# Designing a Minibinder Against an Archaeal DUF424 Domain-Containing Protein

The target is a DUF424 domain-containing protein from Archaea.

Target sequence: MIAKIHEIDYRTILAVCDKEHLGKEFEEGEIFFKVSERFYKGKEVTKKELEELLQQADSINLFGNKCVEVALNQKLISEKNIILIKGIKHAQIYRV

Starting binder, the first reference: QVVRFGPGGEGSFDFKELGKIAAERYKKALKSAKPEDLAEFREKLGKAKSVIEFLQVEKDFLLKFVPDEEHKAILRELYDSAINFLRLLQ

Predicted structure:
């Protein structure tokens, strides 16, 4: 899994994707989604490292079945918070 | 305050309280925003009728007052992604 932390003085943004999705575009019906390198390209992380990062960020974007499962298992999201794009799980958490 | 995007995730949000929290966060961080700008921002957030509207108000404010162009690019992607995600959930 690849994780990028964007530190903007007033907001910590965590962008996570499964490694195989980085830099790819997905189109399904009217949906278009890009796993942009600017937003997602960061450090390779383990499940344990991701679990720790998920507790710290103000905004979290997850693209991929593996990284979304980590957030599900921590009960940060439920199945109703997940959309599928080309069969790939995507979820977002926003903290004000 | 945690907002999880999903069916039923837009329940009874208190946008007036969320707007207060957001405005206080940016008061500390954004010297370019004067007290009158922050007061207008908080009022617009509190009058939001949906999470999409709340995020659009927040996006517009941040893109106006954040000075760093790289930060603006990241914020634009974050907010556009969130708004598009919410539209897909409908």
């Amino acid at each position: 899994m690849i994780a990028k932390i964007h530190e903007i003085d007033y907001r910590t943004i965590l962008a996570v994707c499964d490694k195989e999705h980085l830099g790819k575009e997905f189109e399904e019906g009217e949906i278009f989604f890009k796993v942009s390198e600017r937003f997602y390209k960061g450090k390779e992380v383990t499940k344990k490292e991701l679990e720790e990062l998920l507790q710290q960020a103000d905004s979290i974007n997850l693209f991929g079945n593996k990284c979304v499962e980590v957030a599900l298992n921590q009960k940060l999201i439920s199945e109703k918070n997940i959309i599928l794009i080309k069969g790939i799980k995507h979820a977002q958490i926003y903290r004000v | 305050q945690v907002v999880r995007f999903g069916p039923g995730g837009e329940g009874s949000f208190d946008f007036k309280e969320l707007g207060k929290i957001a405005a206080e966060r940016y008061k500390k961080a954004l010297k370019s925003a004067k007290p009158e700008d922050l007061a207008e921002f908080r009022e617009k957030l509190g009058k939001a009728k949906s999470v999409i509207e709340f995020l659009q108000v927040e996006k517009d404010f941040l893109l106006k007052f954040v000075p760093d162009e790289e930060h603006k690019a990241i914020l634009r992607e974050l907010y556009d992604s969130a708004i598009n995600f919410l539209r897909l959930l409908q």

Every structure here, and every verdict that a change raised, lowered or preserved binding, was computed, not measured.

## 1. Isoleucine 21 to valine, alanine 29 to valine, glutamate 77 to glutamine

On the binder's first helix, Ile21 packed against the target's Val96 and Ala29 against its Tyr10. On the last helix, Glu77 hydrogen-bonded to Ser36 and lay on Phe39.

The triple mutant was predicted to bind the target less avidly than the reference, which therefore stayed in place.

Val21 made only light contact with Val96, while Val29 and Gln77 kept their predecessors' contacts. Valine is smaller than isoleucine, which may have thinned the packing at 21, but the three substitutions were never separated.

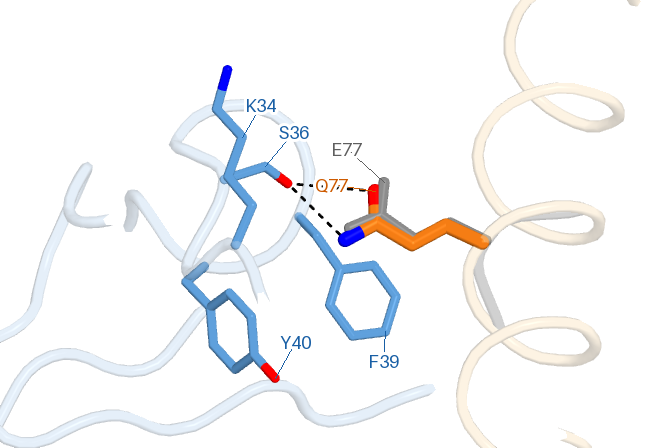
Glutamate 77 to glutamine, with the old side chain in gray, the new one in orange and the target's Lys34, Ser36, Phe39 and Tyr40 in blue. Throughout, dashed lines are the polar contacts of just the one model drawn; some don't hold up in repeat predictions, and the text doesn't count them.

## 2. Glutamine 1 to glutamate

Gln1 sits in the binder's opening loop, where its backbone paired with the backbone of the target's Val96.

For glutamine 1 to glutamate, binder against target, the prediction was no real change from the reference. The reference was kept.

Glu1 made the same backbone pairing. That probably explains the result: the contact belonged to the backbone, and the substitution altered only the side chain.

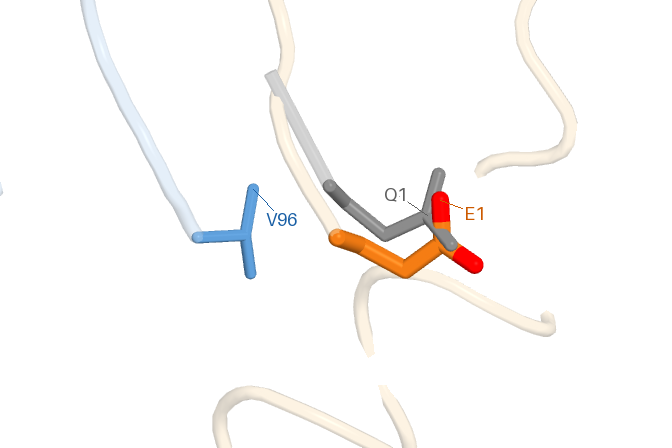
Glutamine 1 to glutamate, beside the target's Val96.

## 3. Leucine 62 to valine, histidine 71 to tryptophan, phenylalanine 85 to serine

Leu62, on the third helix, packed on the target's Tyr10. On the last helix, His71 packed on Ile8, and Phe85 covered Ile83, His90, Ala91 and Gln92.

With these three substitutions under evaluation together, the result was predicted to be a looser binder than the reference, and none was carried forward.

Val62 only grazed Tyr10. Trp71 held Ile8 and added Asp9. Ser85 kept Ile83 and hydrogen-bonded to Gln92, but gave up His90 and Ala91. A likely contributor was the exchange of a large aromatic ring for a small polar group at 85.

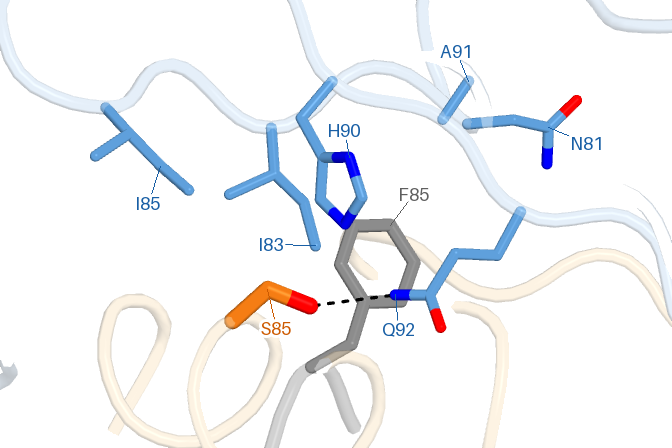
Phenylalanine 85 to serine, with the target's Asn81, Ile83, Ile85, His90, Ala91 and Gln92.

## 4. Alanine 29 to methionine, isoleucine 74 to serine, phenylalanine 85 to asparagine

Ala29 touched Tyr10 of the target. Ile74, on the last helix, packed on His6, Ile8, Arg38 and Phe39, and Phe85 had the broad contact just described.

The predicted binding outcome, with the reference as the point of comparison, was a large loss. The reference stood.

Met29 still packed on Tyr10, but Ser74 merely brushed Ile8, and Asn85 made slight contact with His90 and Gln92. Two greasy side chains had become smaller polar ones, which probably stripped away much of the packing. Which one cost more can't be told.

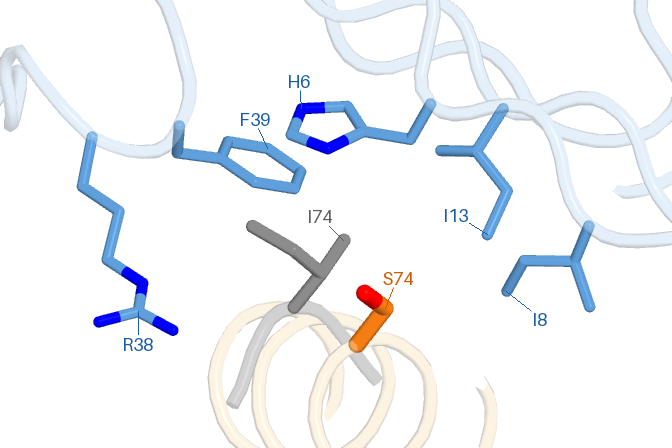
Isoleucine 74 to serine, with the target's His6, Ile8, Ile13, Arg38 and Phe39.

## 5. Leucine 62 to phenylalanine, leucine 75 to arginine, serine 81 to alanine

Leu62 packed on the target's Tyr10 and Leu75 on its Ile8. Ser81, on the last helix, hydrogen-bonded to Asn61 and Gln92, with a further backbone hydrogen bond to Gln92.

This mutant was expected to bind the target less avidly than the reference, so the reference did not change.

Phe62 packed on Asp9 instead of Tyr10. Ala81 kept only the backbone hydrogen bond. Arg75 ended up near the target's Arg11, and repulsion between the two positive charges may have contributed, though the trio was tested only as a set.

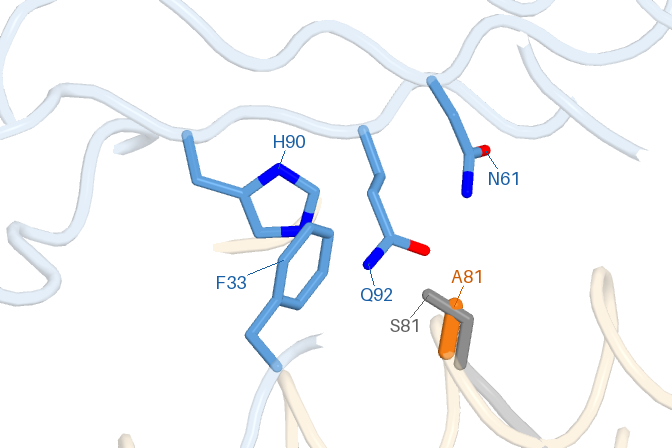
Serine 81 to alanine, with the target's Phe33, Asn61, His90 and Gln92.

## 6. Leucine 78 to asparagine

Leu78, midway along the last helix, packed on the target's Ile13, Phe39 and Ser59.

For leucine 78 to asparagine, binder against target, the prediction was an improvement on the reference. This mutant became the new reference.

Asn78 still packed on Ile13 and Phe39, and now hydrogen-bonded to Ser59. The gain came even though Glu58 lost its salt bridge with Arg11, and Tyr26 and Tyr79 lost hydrogen bonds. As a single substitution, it earns the credit itself. The likely reason is that a polar side chain suits the polar serine better than leucine does.

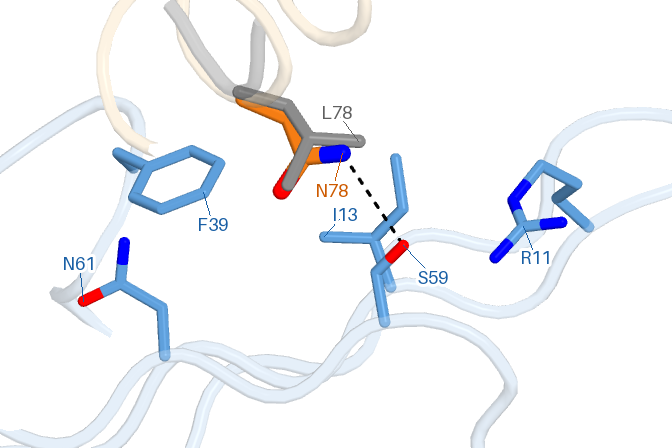
Leucine 78 to asparagine, with the target's Arg11, Ile13, Phe39, Ser59 and Asn61.

## 7. Proline 7 to isoleucine

Pro7, in the opening loop, packed on the target's Lys80.

With proline 7 to isoleucine under evaluation, the result was predicted to be about as tight a binder as the reference, which was retained.

Ile7 packed on Ile77 instead, and its backbone hydrogen-bonded to the target's Asn81. Nearby, Glu10 formed a salt bridge with Lys80, but Gln1 lost its pairing with Val96 and Phe5 its backbone hydrogen bond to Asn81. These gains and losses may simply have offset each other.

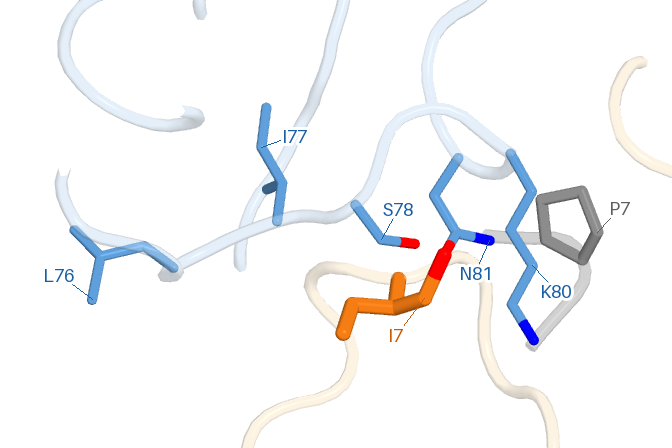
Proline 7 to isoleucine, the old binder laid onto the new pose, with the target's Leu76, Ile77, Ser78, Lys80 and Asn81.

## 8. Arginine 4 to isoleucine

Arg4, in the same loop, made only light contact with the target's Lys75, Leu76, Ile77 and Asn81.

The predicted binding outcome for arginine 4 to isoleucine, set against the reference, was a wash. The reference carried on.

Ile4 packed on Tyr94 and Val96, and its backbone paired with Tyr94. Val3 lost its own pairing with Tyr94, while Val2 took over the one Gln1 had made with Val96. One set of backbone pairings had replaced another, which may be why little changed.

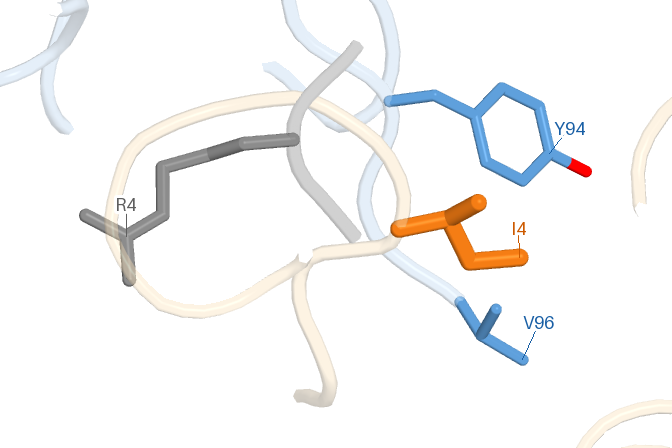
Arginine 4 to isoleucine, the old binder laid onto the new pose, with the target's Tyr94 and Val96.

## 9. Leucine 62 to asparagine, phenylalanine 85 to leucine, leucine 89 to valine

Leu62 packed on the target's Tyr10, Phe85 on Ile83, His90, Ala91 and Gln92, and Leu89, near the end of the last helix, on Ile83.

This triple mutant was predicted to bind the target far less avidly than the reference, and was dropped.

Asn62 hydrogen-bonded to Tyr10 and Arg11, and Val89 held on to Ile83. Leu85 reached Phe33 and Ile85 but left Ala91 and Gln92. Leucine is greasy yet has no aromatic ring, so the loss of the ring may have mattered; the combination leaves that open.

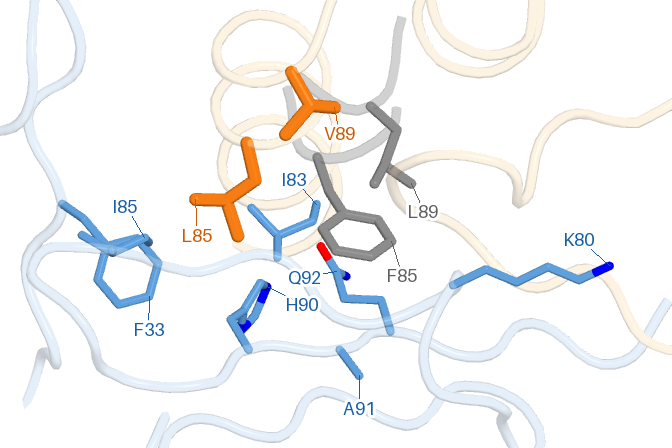
Phenylalanine 85 to leucine and leucine 89 to valine, with the target's Phe33, Lys80, Ile83, Ile85, His90, Ala91 and Gln92.

## 10. Alanine 29 to glycine, alanine 48 to serine, serine 81 to asparagine

Ala29 packed on the target's Tyr10, Ala48 sat in a loop without lasting contact, and Ser81 hydrogen-bonded to Asn61 and Gln92.

For these three substitutions, binder against target, the prediction was an improvement on the reference. All three were carried forward together in a new reference.

Gly29 touched Asp9 and Tyr10 only lightly, and Ser48 still had no steady partner. Asn81 swapped its hydrogen bonds for slight contacts with Phe33, Phe39, Tyr40, Asn61 and Gln92. Elsewhere, Glu58 regained its salt bridge with Arg11, and Asn78 hydrogen-bonded to Asn61. The contacts at the edited sites don't explain the gain, and no single substitution can claim it.

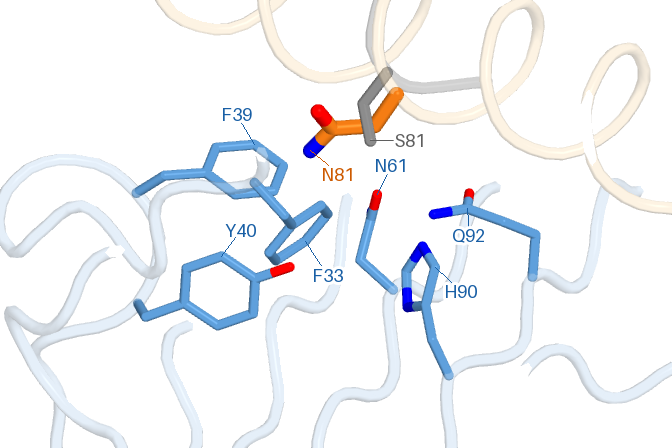
Serine 81 to asparagine, with the target's Phe33, Phe39, Tyr40, Asn61, His90 and Gln92.

## 11. Arginine 25 to tyrosine, glutamate 58 to proline, valine 66 to isoleucine

Arg25, on the first helix, formed a salt bridge with the target's Asp58, hydrogen-bonded to the backbone of Tyr10 and Val96, and packed on Tyr10, despite lying near the like-charged Arg11. Glu58, on the third helix, formed a salt bridge with Arg11 and hydrogen-bonded to Tyr94. Val66, in a loop, packed on Tyr10.

With the three under evaluation together, the result was predicted to be a much looser binder than the reference, which remained in place.

Tyr25 packed on Arg11 and hydrogen-bonded to Asp58, Pro58 had no steady contact, and Ile66 just grazed Asp9. Neither tyrosine nor proline could replace the charges removed, a plausible cause of the drop.

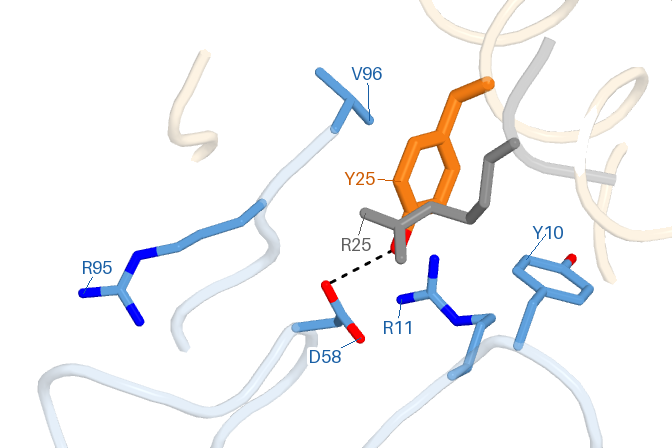
Arginine 25 to tyrosine, with the target's Tyr10, Arg11, Asp58, Arg95 and Val96.

## 12. Alanine 73 to glutamate

Ala73, on the last helix, lightly touched the target's Arg38.

The predicted binding outcome for alanine 73 to glutamate, relative to the reference, was a wash. Alanine stayed.

Glu73 touched Arg38 just as lightly. Its negative charge might have suited an arginine, but no salt bridge appeared in the model, which probably explains the flat result.

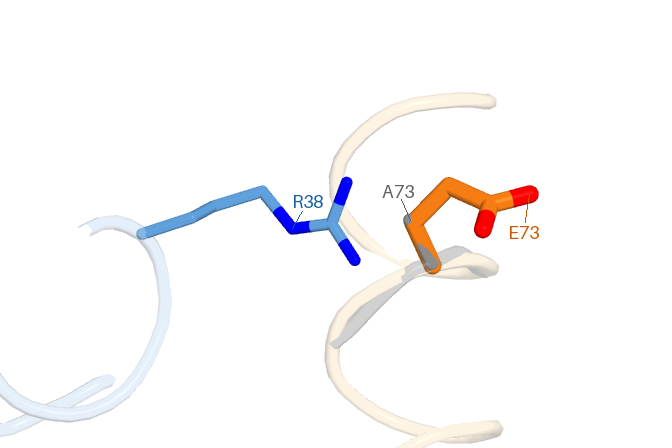
Alanine 73 to glutamate, beside the target's Arg38.

## 13. Phenylalanine 85 to tyrosine

Phe85 was back, still packed on the target's Ile83, His90, Ala91 and Gln92.

This mutant was expected to bind the target just about as the reference did, so phenylalanine was retained.

Tyr85 kept all of that packing and added a hydrogen bond to the backbone of the target's Asn81. Tyrosine preserves the aromatic ring, which is likely why nothing was lost; the extra hydrogen bond brought no predicted gain.

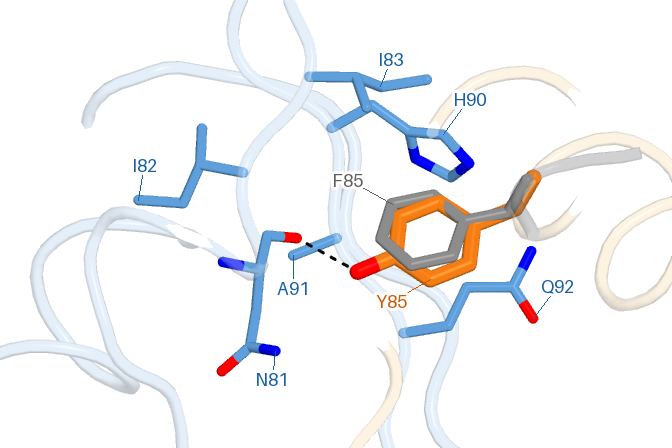
Phenylalanine 85 to tyrosine, with the target's Asn81, Ile82, Ile83, His90, Ala91 and Gln92.

## 14. Proline 7 to glutamate, alanine 22 to glycine, arginine 25 to isoleucine

Pro7 packed on the target's Lys80, Ala22 on the first helix brushed Val96, and Arg25 held Asp58, Tyr10 and Val96 as before.

For this trio, binder against target, the prediction was a severe regression from the reference. None was adopted.

Glu7 still packed on Lys80, and Gly22 lost its slight contact. Ile25 packed on Tyr10 but had neither salt bridge nor hydrogen bonds. An uncharged side chain facing Asp58 probably contributed, though the set was never split.

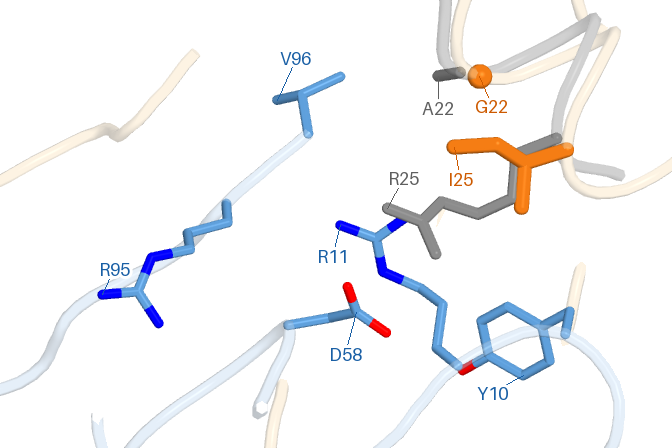
Arginine 25 to isoleucine and alanine 22 to glycine, with the target's Tyr10, Arg11, Asp58, Arg95 and Val96.

## 15. Isoleucine 21 to valine, arginine 25 to tyrosine, glutamate 58 to leucine

Ile21 packed on the target's Val96, Arg25 bridged to Asp58, and Glu58 bridged to Arg11 and hydrogen-bonded to Tyr94.

With these three under evaluation, the result was predicted to be a far looser binder than the reference, and the reference held.

Val21 kept its packing this time. Tyr25 packed on Tyr10, Arg11 and Val96 and hydrogen-bonded to Arg11, while Leu58 found no steady contact. Both salt bridges were gone, and the new tyrosine contacts apparently did not make up for them.

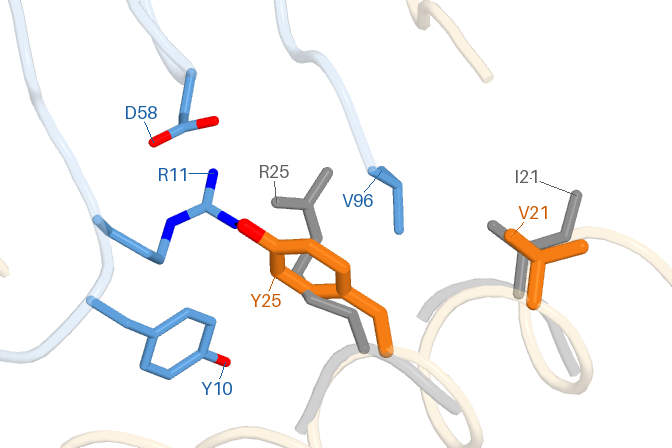
Arginine 25 to tyrosine and isoleucine 21 to valine, the old binder laid onto the new pose, with the target's Tyr10, Arg11, Asp58 and Val96.

## 16. Glutamine 1 to lysine, leucine 55 to methionine, tyrosine 79 to tryptophan

Gln1 paired with and packed on the target's Val96. Leu55, on the third helix, packed on Tyr94. Tyr79, on the last helix, packed on Arg11 and Tyr94 and hydrogen-bonded to Arg11.

The predicted binding outcome, with the reference as the point of comparison, was a wash, and the reference was kept.

Lys1 retained the backbone pairing and Met55 the packing on Tyr94. Trp79 packed only on Arg11, and Glu58 lost its salt bridge there. The substitutions largely preserved the greasy or aromatic character of 55 and 79, which may be why they were tolerated.

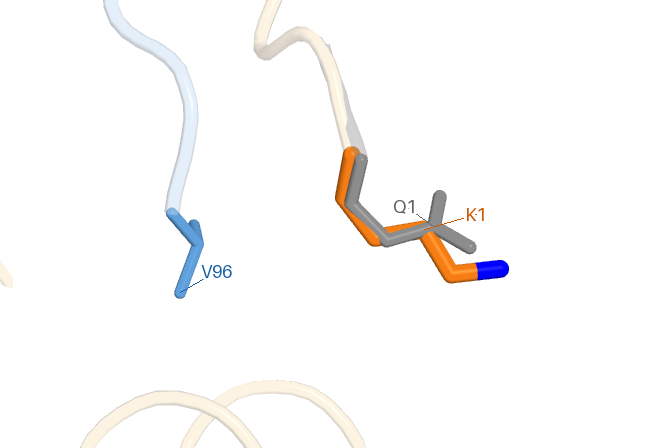
Glutamine 1 to lysine, beside the target's Val96.

## 17. Valine 2 to isoleucine, alanine 22 to asparagine, glutamate 58 to histidine

Val2, in the opening loop, packed on the target's Arg95. Ala22 brushed Val96, and Glu58 held Arg11 and Tyr94.

This mutant was predicted to bind the target far less avidly than the reference, and went no further.

Ile2 lightly touched Ile93 and Tyr94, Asn22 grazed Arg11 and Val96, and His58 only skimmed Arg11. Histidine has no negative charge to offer an arginine, a likely part of the loss, but the other two changes can't be cleared.

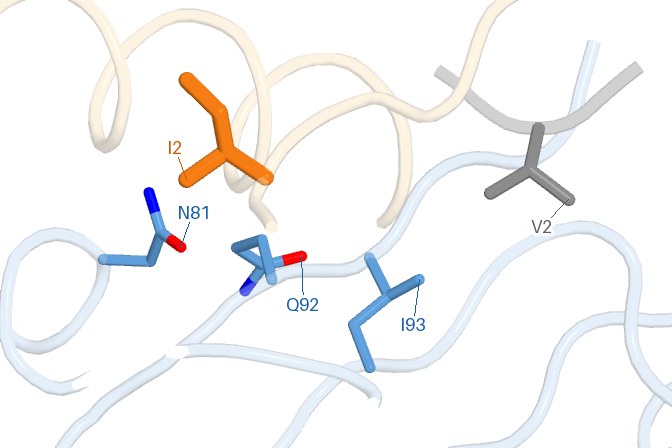
Valine 2 to isoleucine, the old binder laid onto the new pose, with the target's Asn81, Gln92 and Ile93.

## 18. Valine 3 to threonine, asparagine 81 to serine, leucine 88 to serine

Val3 paired with the target's Tyr94 through its backbone and packed on it. Asn81 made its scattered light contacts, and Leu88, on the last helix, packed on Ile31 and Ile83.

For this trio, binder against target, the prediction was no real change from the reference, which was left as it stood.

Thr3 lost the pairing and touched Tyr94, Arg95 and Val96 lightly. Ser88 kept Ile83 but not Ile31. Ser81 regained hydrogen bonds to Asn61 and Gln92, which may have offset those losses.

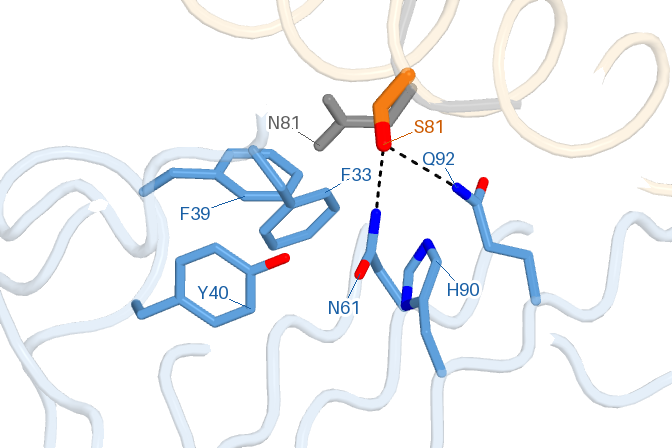
Asparagine 81 to serine, with the target's Phe33, Phe39, Tyr40, Asn61, His90 and Gln92.

## The overall best

The best design was the reference set by the tenth mutant: the starting binder with glycine 29, serine 48, asparagine 78 and asparagine 81. It was predicted to bind far better than the start.

Final sequence: QVVRFGPGGEGSFDFKELGKIAAERYKKGLKSAKPEDLAEFREKLGKSKSVIEFLQVEKDFLLKFVPDEEHKAILRENYDNAINFLRLLQ

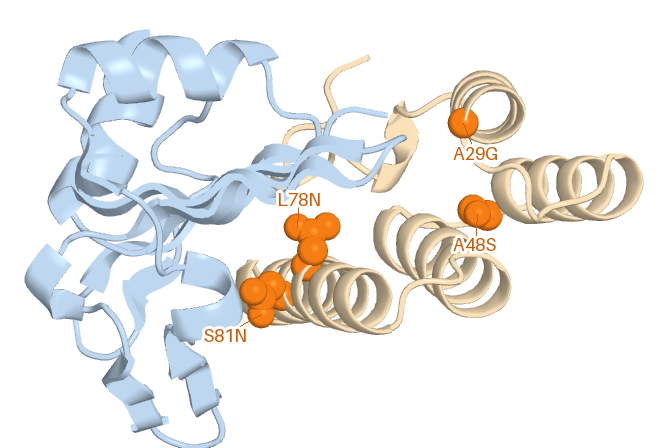
The whole final complex, with the target in pale blue, the binder in pale orange and the side chains that differ from the start as orange spheres.

## What this target wants from a binder

The clearest lesson is at 78, where the predictions favor asparagine over leucine: a polar side chain beside Ser59 that still packs on Ile13 and Phe39.

At 85, they favor a large aromatic against Ile83, His90, Ala91 and Gln92. Phenylalanine and tyrosine came out level; serine, asparagine and leucine appeared only in losing combinations.

Arg25 and Glu58 look worth keeping, opposite Asp58 and Arg11. Every mutant that replaced either was predicted far worse, though always alongside other changes. The Glu58 salt bridge can't be decisive alone, since it was also absent from mutants that held level or improved.

Greasy side chains are the safer choice at 62 and 74, facing Tyr10 and the patch around Ile8 and Phe39. Arginine at 75, close to Arg11, is best avoided. These warnings, too, come from combined substitutions.

At 29, glycine came with a gain, and valine and methionine with losses, which hints at a preference for small residues. At 81, serine and asparagine both featured in good designs.

Positions 1, 4 and 73 tolerated what was tried, as did 7 with isoleucine. The predictions favor leaving the charged pairs and the aromatic at 85 alone, and exploring elsewhere.